# A minibinder for a Campylobacterota CRISPR type III-associated protein

The binder covered a surface of the Campylobacterota CRISPR type III-associated protein domain-containing protein where helices, strands and loops meet, mixing hydrophobic side chains with scattered charges. All structures and binding effects here were computed and would need experiments to confirm them.

Target: MKYKITFLDYWHLSSGLSGGAKYDSSVVKDSLGFPYVPGKTIKGLLREYASGDLLRVCFGESGDNEGKCHFGNAVLKQATKDKIGNNQQYLFDFVSSTKIDENGVAETGSLREIEVVIPLTLYGSIDGIPETFKEEMRRLLKNIKRMGLNRTRGLGRCEVQVIGGE

Starting binder, 79 residues: SMDEYLQGEINLQEFILSLFKNNPEFRDFYEEIKRMLEETKREKERVKGKPLSVNPRRIEIKRALKRILAKLLKEIDKQ

Predicted complex (target, then binder):
Amino acid sequence: MKYKITFLDYWHLSSGLSGGAKYDSSVVKDSLGFPYVPGKTIKGLLREYASGDLLRVCFGESGDNEGKCHFGNAVLKQATKDKIGNNQQYLFDFVSSTKIDENGVAETGSLREIEVVIPLTLYGSIDGIPETFKEEMRRLLKNIKRMGLNRTRGLGRCEVQVIGGE
Amino acid sequence: SMDEYLQGEINLQEFILSLFKNNPEFRDFYEEIKRMLEETKREKERVKGKPLSVNPRRIEIKRALKRILAKLLKEIDKQ
């Protein structure tokens, strides 16, 4: 099953690494520096609303390391990557925040920058879905409306569409 | 430095212009970015040797360029 994610806002999926001296949290990137949505992130979002036999068969049970489905990364279309070339640095921006002390005053030295990605369209896949569960999996995908950091409510809104009548 | 900051903006503007190639829907944006590029080049010469000082207007200009870039990439994605 193939799908696309259209981000409506800037978005942040943490890499777990700091960005050196300039920012406190970086976004996940592939080896070429392009942003993507990890398959494990998609799996986690869908698992939250999965139930019954779909959950057991496709995702696996607690302590079970083998569900039937493989959740691929959602990535930029290759044609779009080709147009970007070696300019992937321009896909990113930064948002700043300042820590506020107990008196409502900005703490000295508390300025933080969080790396974000511009709104993009990304393409992903879910492999190994039994035919009897495809309709329910489509419904779970279409229900994804936001992902990643949303501390300001202006981050991570998205729309997911299943591609090619799969 | 301001020189380095504005060189970064020039590079972004040139990247955006390269994406407009053969896209008539964005003709007005193309001409506007070309005017902005020429103006940024002149400003870079005026601030040569000055320390970094980024005001809210420069931040707004960068954000506008990023919104334009996002729109272009979505159109390219559509074919």

Every change was made to the binder, on the best design so far, called the template.

## Design 1: N11Y, K66L

N11 grazed target Y90, while K66 packed on target I118 and hydrogen-bonded to the backbone of Y90 and F92. As modeled, the pair appeared to leave binding unaffected. Y11 still only grazed Y90. L66 lost the hydrogen bonds but packed on target D93 and I118, and binder R63 gained contacts with target Y10, D93 and F94, perhaps compensating. The template stayed.

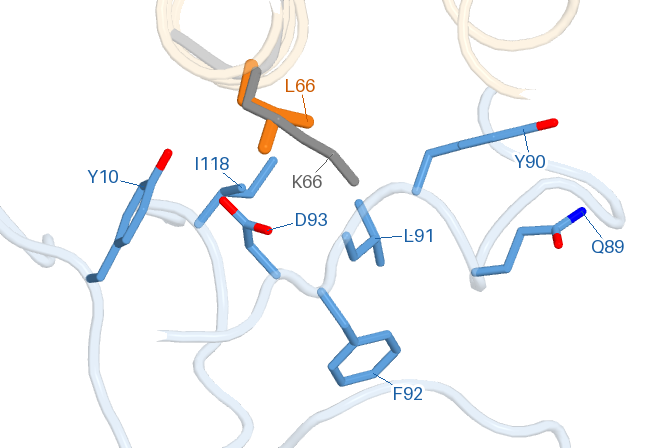
K66L near target Y90, F92, D93 and I118, with the old side chain gray, the new one orange and target residues blue. Here and below, any dashes link polar atoms that lie close in one sampled model; the text goes by what most predictions agree on, which may be fewer bonds.

## Design 2: F15W, R63I, L69K

F15 packed on target I84, N87 and Y90, R63 brushed Y10, and L69 packed on Y90 and I118. The set amounted to a large predicted downgrade. No reliable pose emerged. A charge at hydrophobic position 69 or extra bulk at 15 could have been responsible.

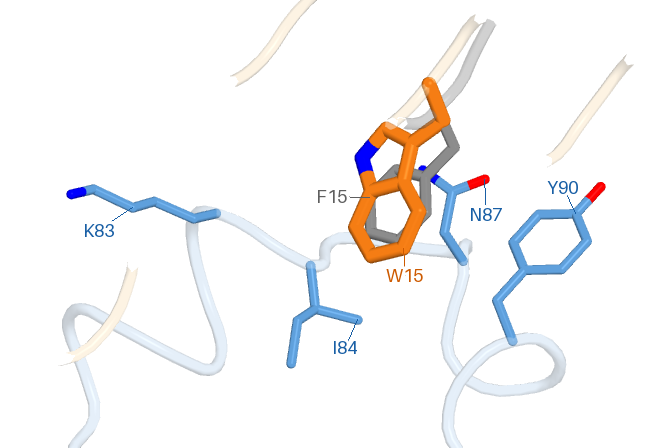
F15W beside target K83, I84, N87 and Y90.

## Design 3: N11G, R67D

N11 and R67 lightly touched target Y90 and Y10, respectively. Once both were changed, the predicted interaction strengthened, and this became the template. G11 remained marginal, while D67 hydrogen-bonded to Y10. Binder R63 and K66 also packed on that ring, and R63 formed a salt bridge with target D93. The short carboxylate may have helped organize these basic neighbors, though neither change was tested alone.

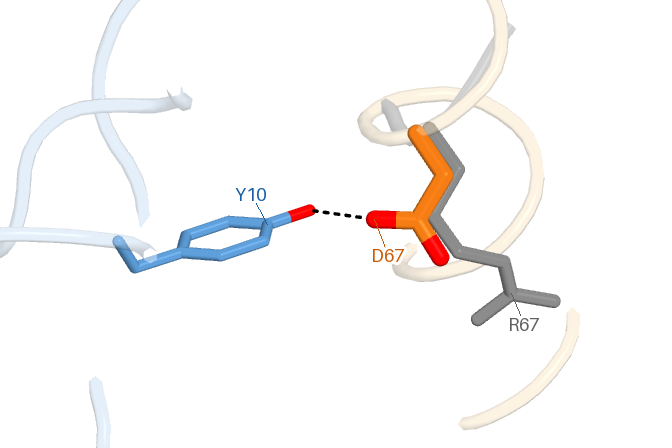
R67D beside target Y10.

## Design 4: F15M, L19Y, A70Y

F15 lay against target I84, N87 and Y90, L19 skimmed K83, and A70 packed on I118 and P119. The predicted call was sharply reduced binding. The binder had no dependable placement, possibly because tyrosine overfilled the alanine's space or methionine replaced the ring poorly.

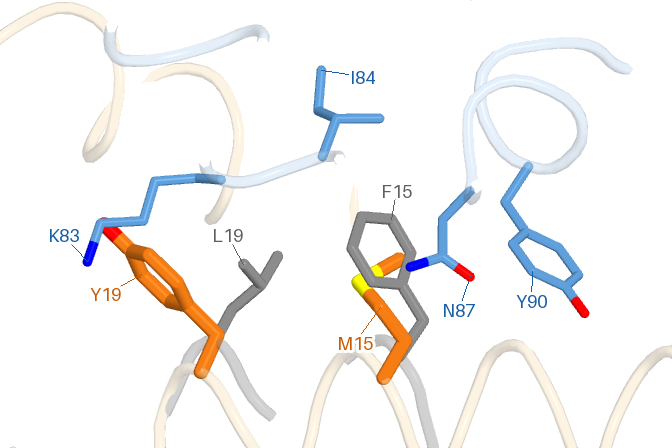
F15M and L19Y laid onto the earlier pose, near target K83, I84, N87 and Y90.

## Design 5: L69V, A70I, D77W

L69 packed on target Y90 and I118, and A70 on I118 and P119. Binder D77 packed on target T121 and Y123, hydrogen-bonding to Y123 and, through backbone, to target K77. The modeled changes appeared to impair binding severely. I70 kept its partners, but V69 hardly reached I118, and W77 lay on target T80 and T121 without those hydrogen bonds. Binder R63 also lost Y10 and D93. Thinner packing and lost polar anchoring probably both mattered.

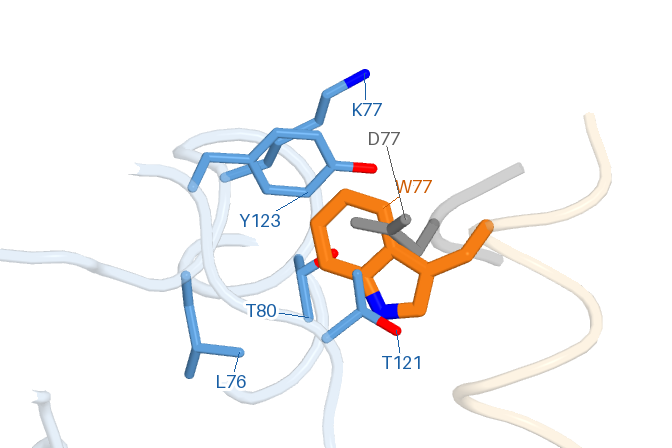
D77W among target K77, T80, T121 and Y123.

## Design 6: K62V, D77E

K62 formed a salt bridge with target D93, and binder D77 held target K77, T121 and Y123. The pair was a neutral change for predicted binding, so the template stood. V62 made no lasting contact, suggesting that the bridge was dispensable. E77, still a carboxylate, reproduced the aspartate's contacts.

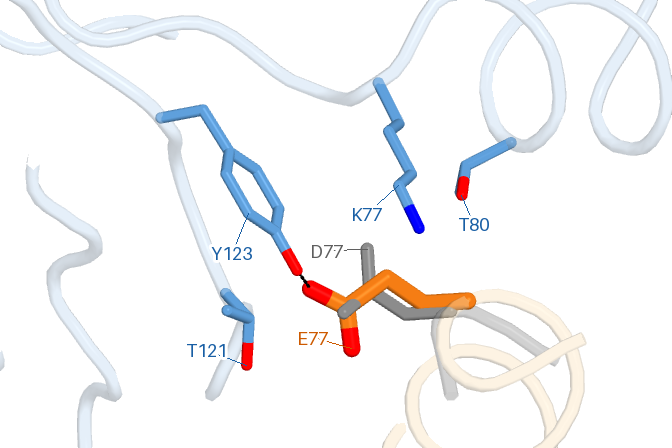
D77E among target K77, T80, T121 and Y123.

## Design 7: D28E, V54P, K74E

D28 and V54 had no stable target contacts. K74 hydrogen-bonded to the backbone of target F7 and packed on P119 and L120. With these changes made, predicted binding was preserved, and the template remained. None of the new residues engaged the target, so the lysine's contacts apparently added little.

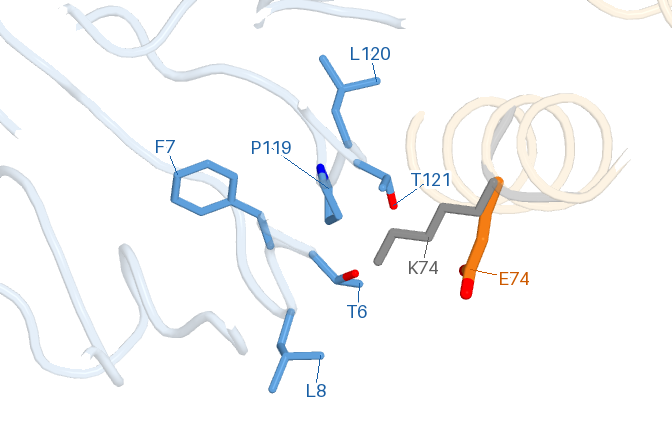
K74E near target F7, P119 and L120.

## Design 8: S53N, K74E, E75A

S53 and E75 did not engage the target, whereas K74 reached target F7, P119 and L120. The predicted call was no real effect, leaving the template in place. N53, E74 and A75 made no persistent contacts, again suggesting a peripheral role for position 74.

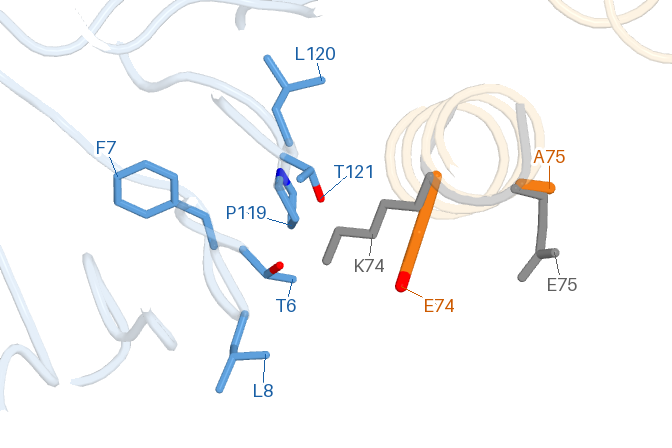
K74E and E75A near target F7, P119 and L120.

## Design 9: F15N, D67N

F15 packed on target I84, N87 and Y90, and D67 hydrogen-bonded to Y10. In the model, the pair appeared to impair binding. N67 kept the hydrogen bond and packed on Y10, but N15 reached only N87 and Y90. Losing hydrophobic contact with I84 was a plausible cause, although removing the charge at 67 could have contributed.

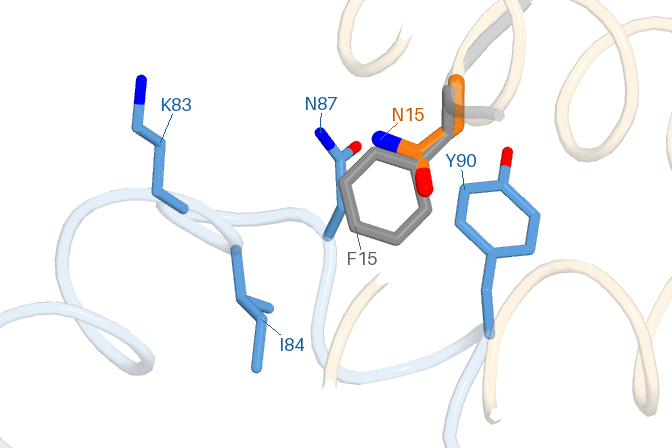
F15N beside target I84, N87 and Y90.

## Design 10: L73E, D77E

L73 packed on target I84, and binder D77 met target K77, T121 and Y123. Together the changes were a major predicted downgrade. No trustworthy pose was found. Since design 6 had tolerated D77E, the likelier cause was L73E, which put a charge where a hydrophobic contact had been.

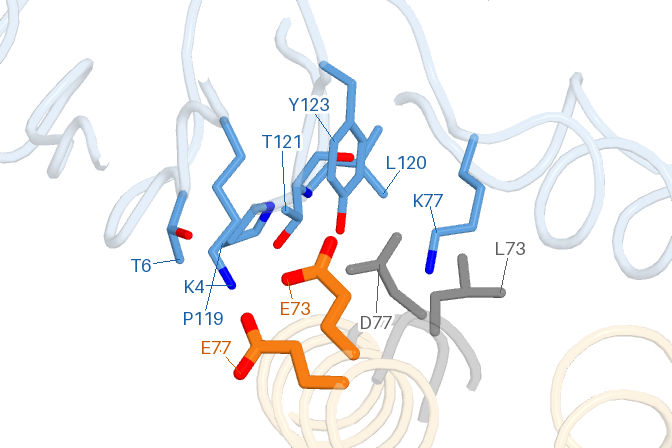
D77E and L73E laid onto the earlier pose, near target K77, P119, T121 and Y123.

## Design 11: F15V, R63F

F15 contacted target I84, N87 and Y90, while R63 packed on Y10 and paired with D93. Once both were replaced, the computed interaction was undermined. V15 fell short of I84, F63 kept Y10 without the salt bridge, and binder K66 and D67 lost Y10. Either the shorter side chain at 15 or the disrupted polar cluster could explain it.

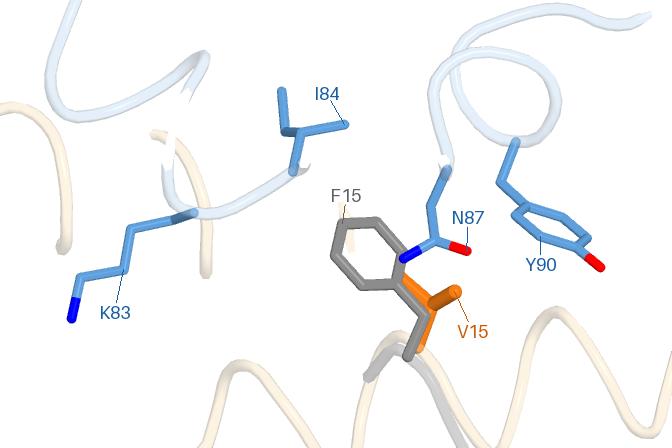
F15V beside target I84, N87 and Y90.

## Design 12: F20L, N22D, K62R

F20 and N22 lacked steady target contacts, and K62 formed a salt bridge with target D93. The predicted call was enhanced binding, making this the new template. L20 stayed uninvolved, but D22 formed a salt bridge with target K83. R62 kept its bridge and packed on D93, as did binder K66. Better charge pairing probably helped, though the changes were not separated.

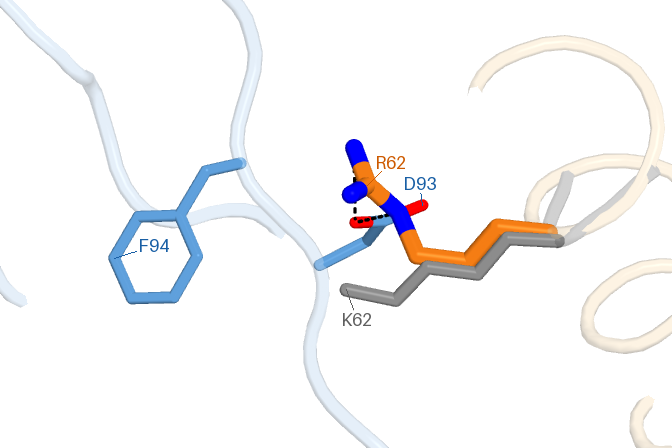
K62R beside target D93 and F94.

## Design 13: L12W, L73K, D77Y

L12 packed on target Y90, L73 on I84, and binder D77 bonded to target K77 and Y123. The modeled trio appeared to damage binding badly. No convincing pose remained. Lysine probably suited the hydrophobic site no better than glutamate, but either new aromatic could also have interfered.

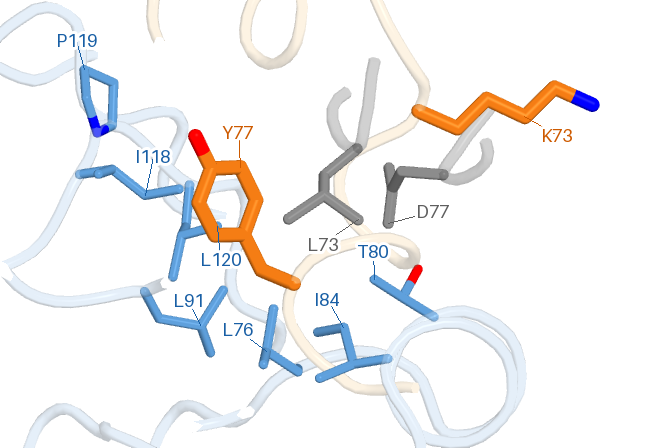
D77Y and L73K laid onto the earlier pose, near target T80, I84, L91 and I118.

## Design 14: R63N, L69F, L73D

R63 engaged target Y10 and D93, L69 packed on Y90 and I118, and L73 on I84. This was a steep downgrade in predicted binding. The pose shifted: F69 lay against target T80, I84, L91, I118 and L120, D73 hydrogen-bonded to T80, and N63 only grazed Y10. Binder D22 lost its bridge to target K83. The new packing apparently could not offset the lost interactions and the charge at 73.

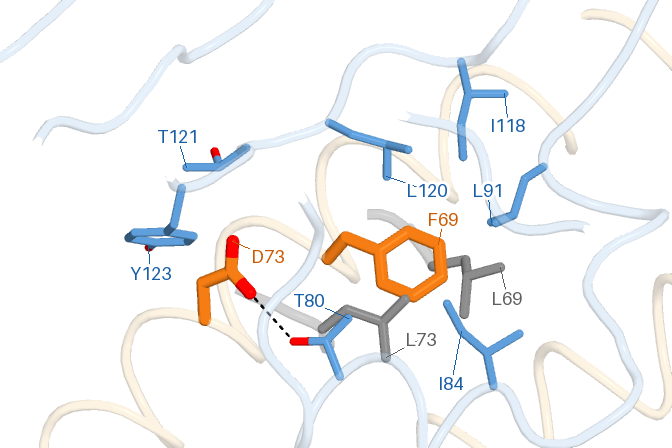
L69F and L73D, with the old binder laid onto the new pose, near target T80, I84, L91 and I118.

## Design 15: R46K, R58Q

Neither arginine contacted the target steadily. After both changes, the predicted interaction was preserved, and the template was retained. K46 and Q58 were equally uninvolved. Binder R62 lost its salt bridge with target D93, again suggesting that this bridge was optional.

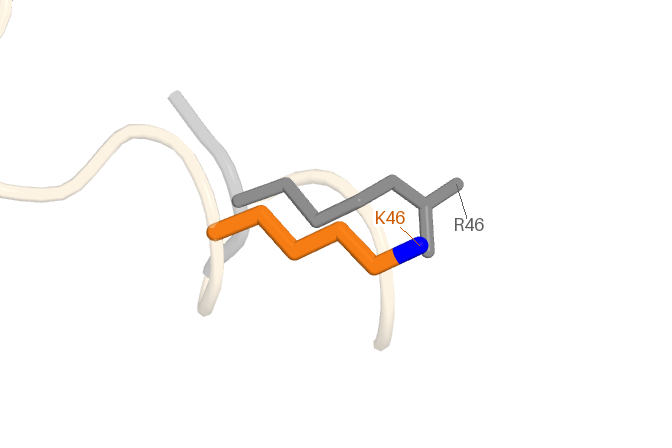
R46K, with no target residue close enough to draw.

## Design 16: R27K, E75A

R27 and E75 had no regular target partners. The predicted call was essentially unchanged binding, and the template stayed. K27 and A75 gained no contacts, as might be expected away from the interface.

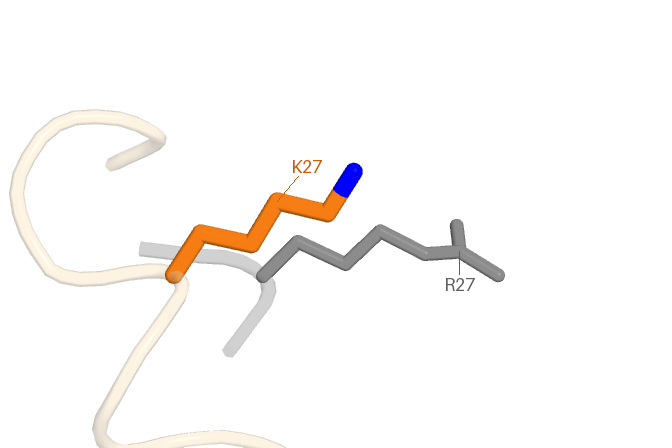
R27K, with no target residue within drawing range.

## Design 17: N23F, K66L, K74E

N23 had no steady partner. K66 packed on target Y10, D93 and I118 and bonded to the Y90 and F92 backbone, while K74 met F7, P119 and L120. As modeled, the changes appeared to leave binding unaffected. F23 and E74 made no stable contacts. L66 kept the packing, and binder R62 picked up the target F92 backbone, perhaps covering for the lysine.

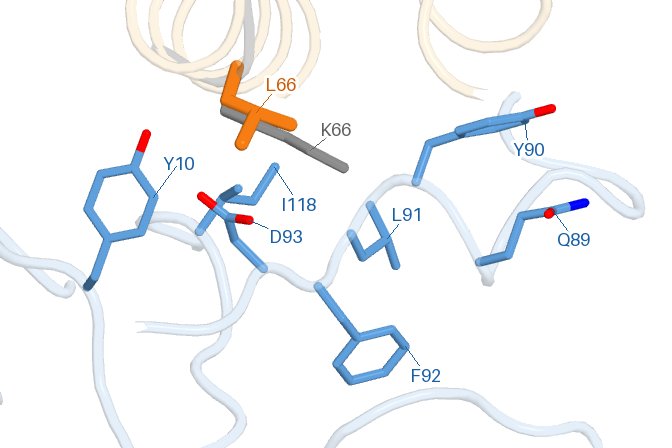
K66L among target Y10, Y90, F92, D93 and I118.

## What the target wants

Design 12 was best overall, carrying N11G, R67D, F20L, N22D and K62R. It had a confidently modeled interface and better predicted binding than the start.

Final binder: SMDEYLQGEIGLQEFILSLLKDNPEFRDFYEEIKRMLEETKREKERVKGKPLSVNPRRIEIRRALKDILAKLLKEIDKQ

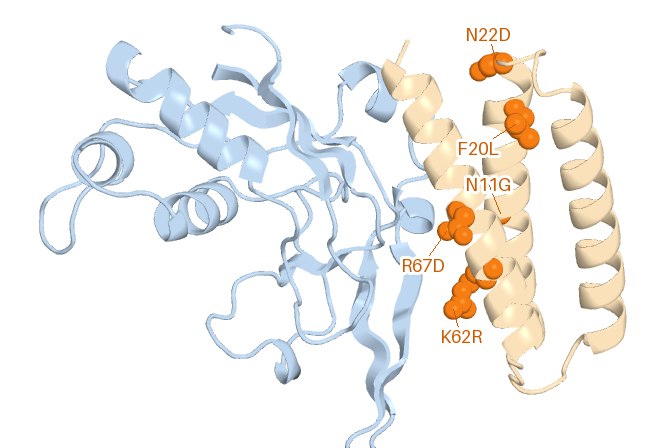
The final complex, with the target pale blue, the binder pale orange and the changed side chains as orange spheres.

The predictions favored a hydrophobic center of binder L12, F15, L69, A70 and L73 against target I84, Y90, I118 and P119. Every design that replaced one of these fared worse, though always alongside other changes. Phenylalanine at 15, leucine at 69 and 73, and a small residue at 70 looked safest.

Around that center, the models favored aspartate at binder 67 for target Y10, aspartate at 22 for target K83, arginines at 62 and 63 near target D93, and either acidic residue at 77 for target K77 and Y123. Position 66 accepted lysine or leucine, and 74 tolerated charge reversal. The predictions argued against charges at 69 or 73, shorter side chains at 15, and bulky aromatics at 70 or 77.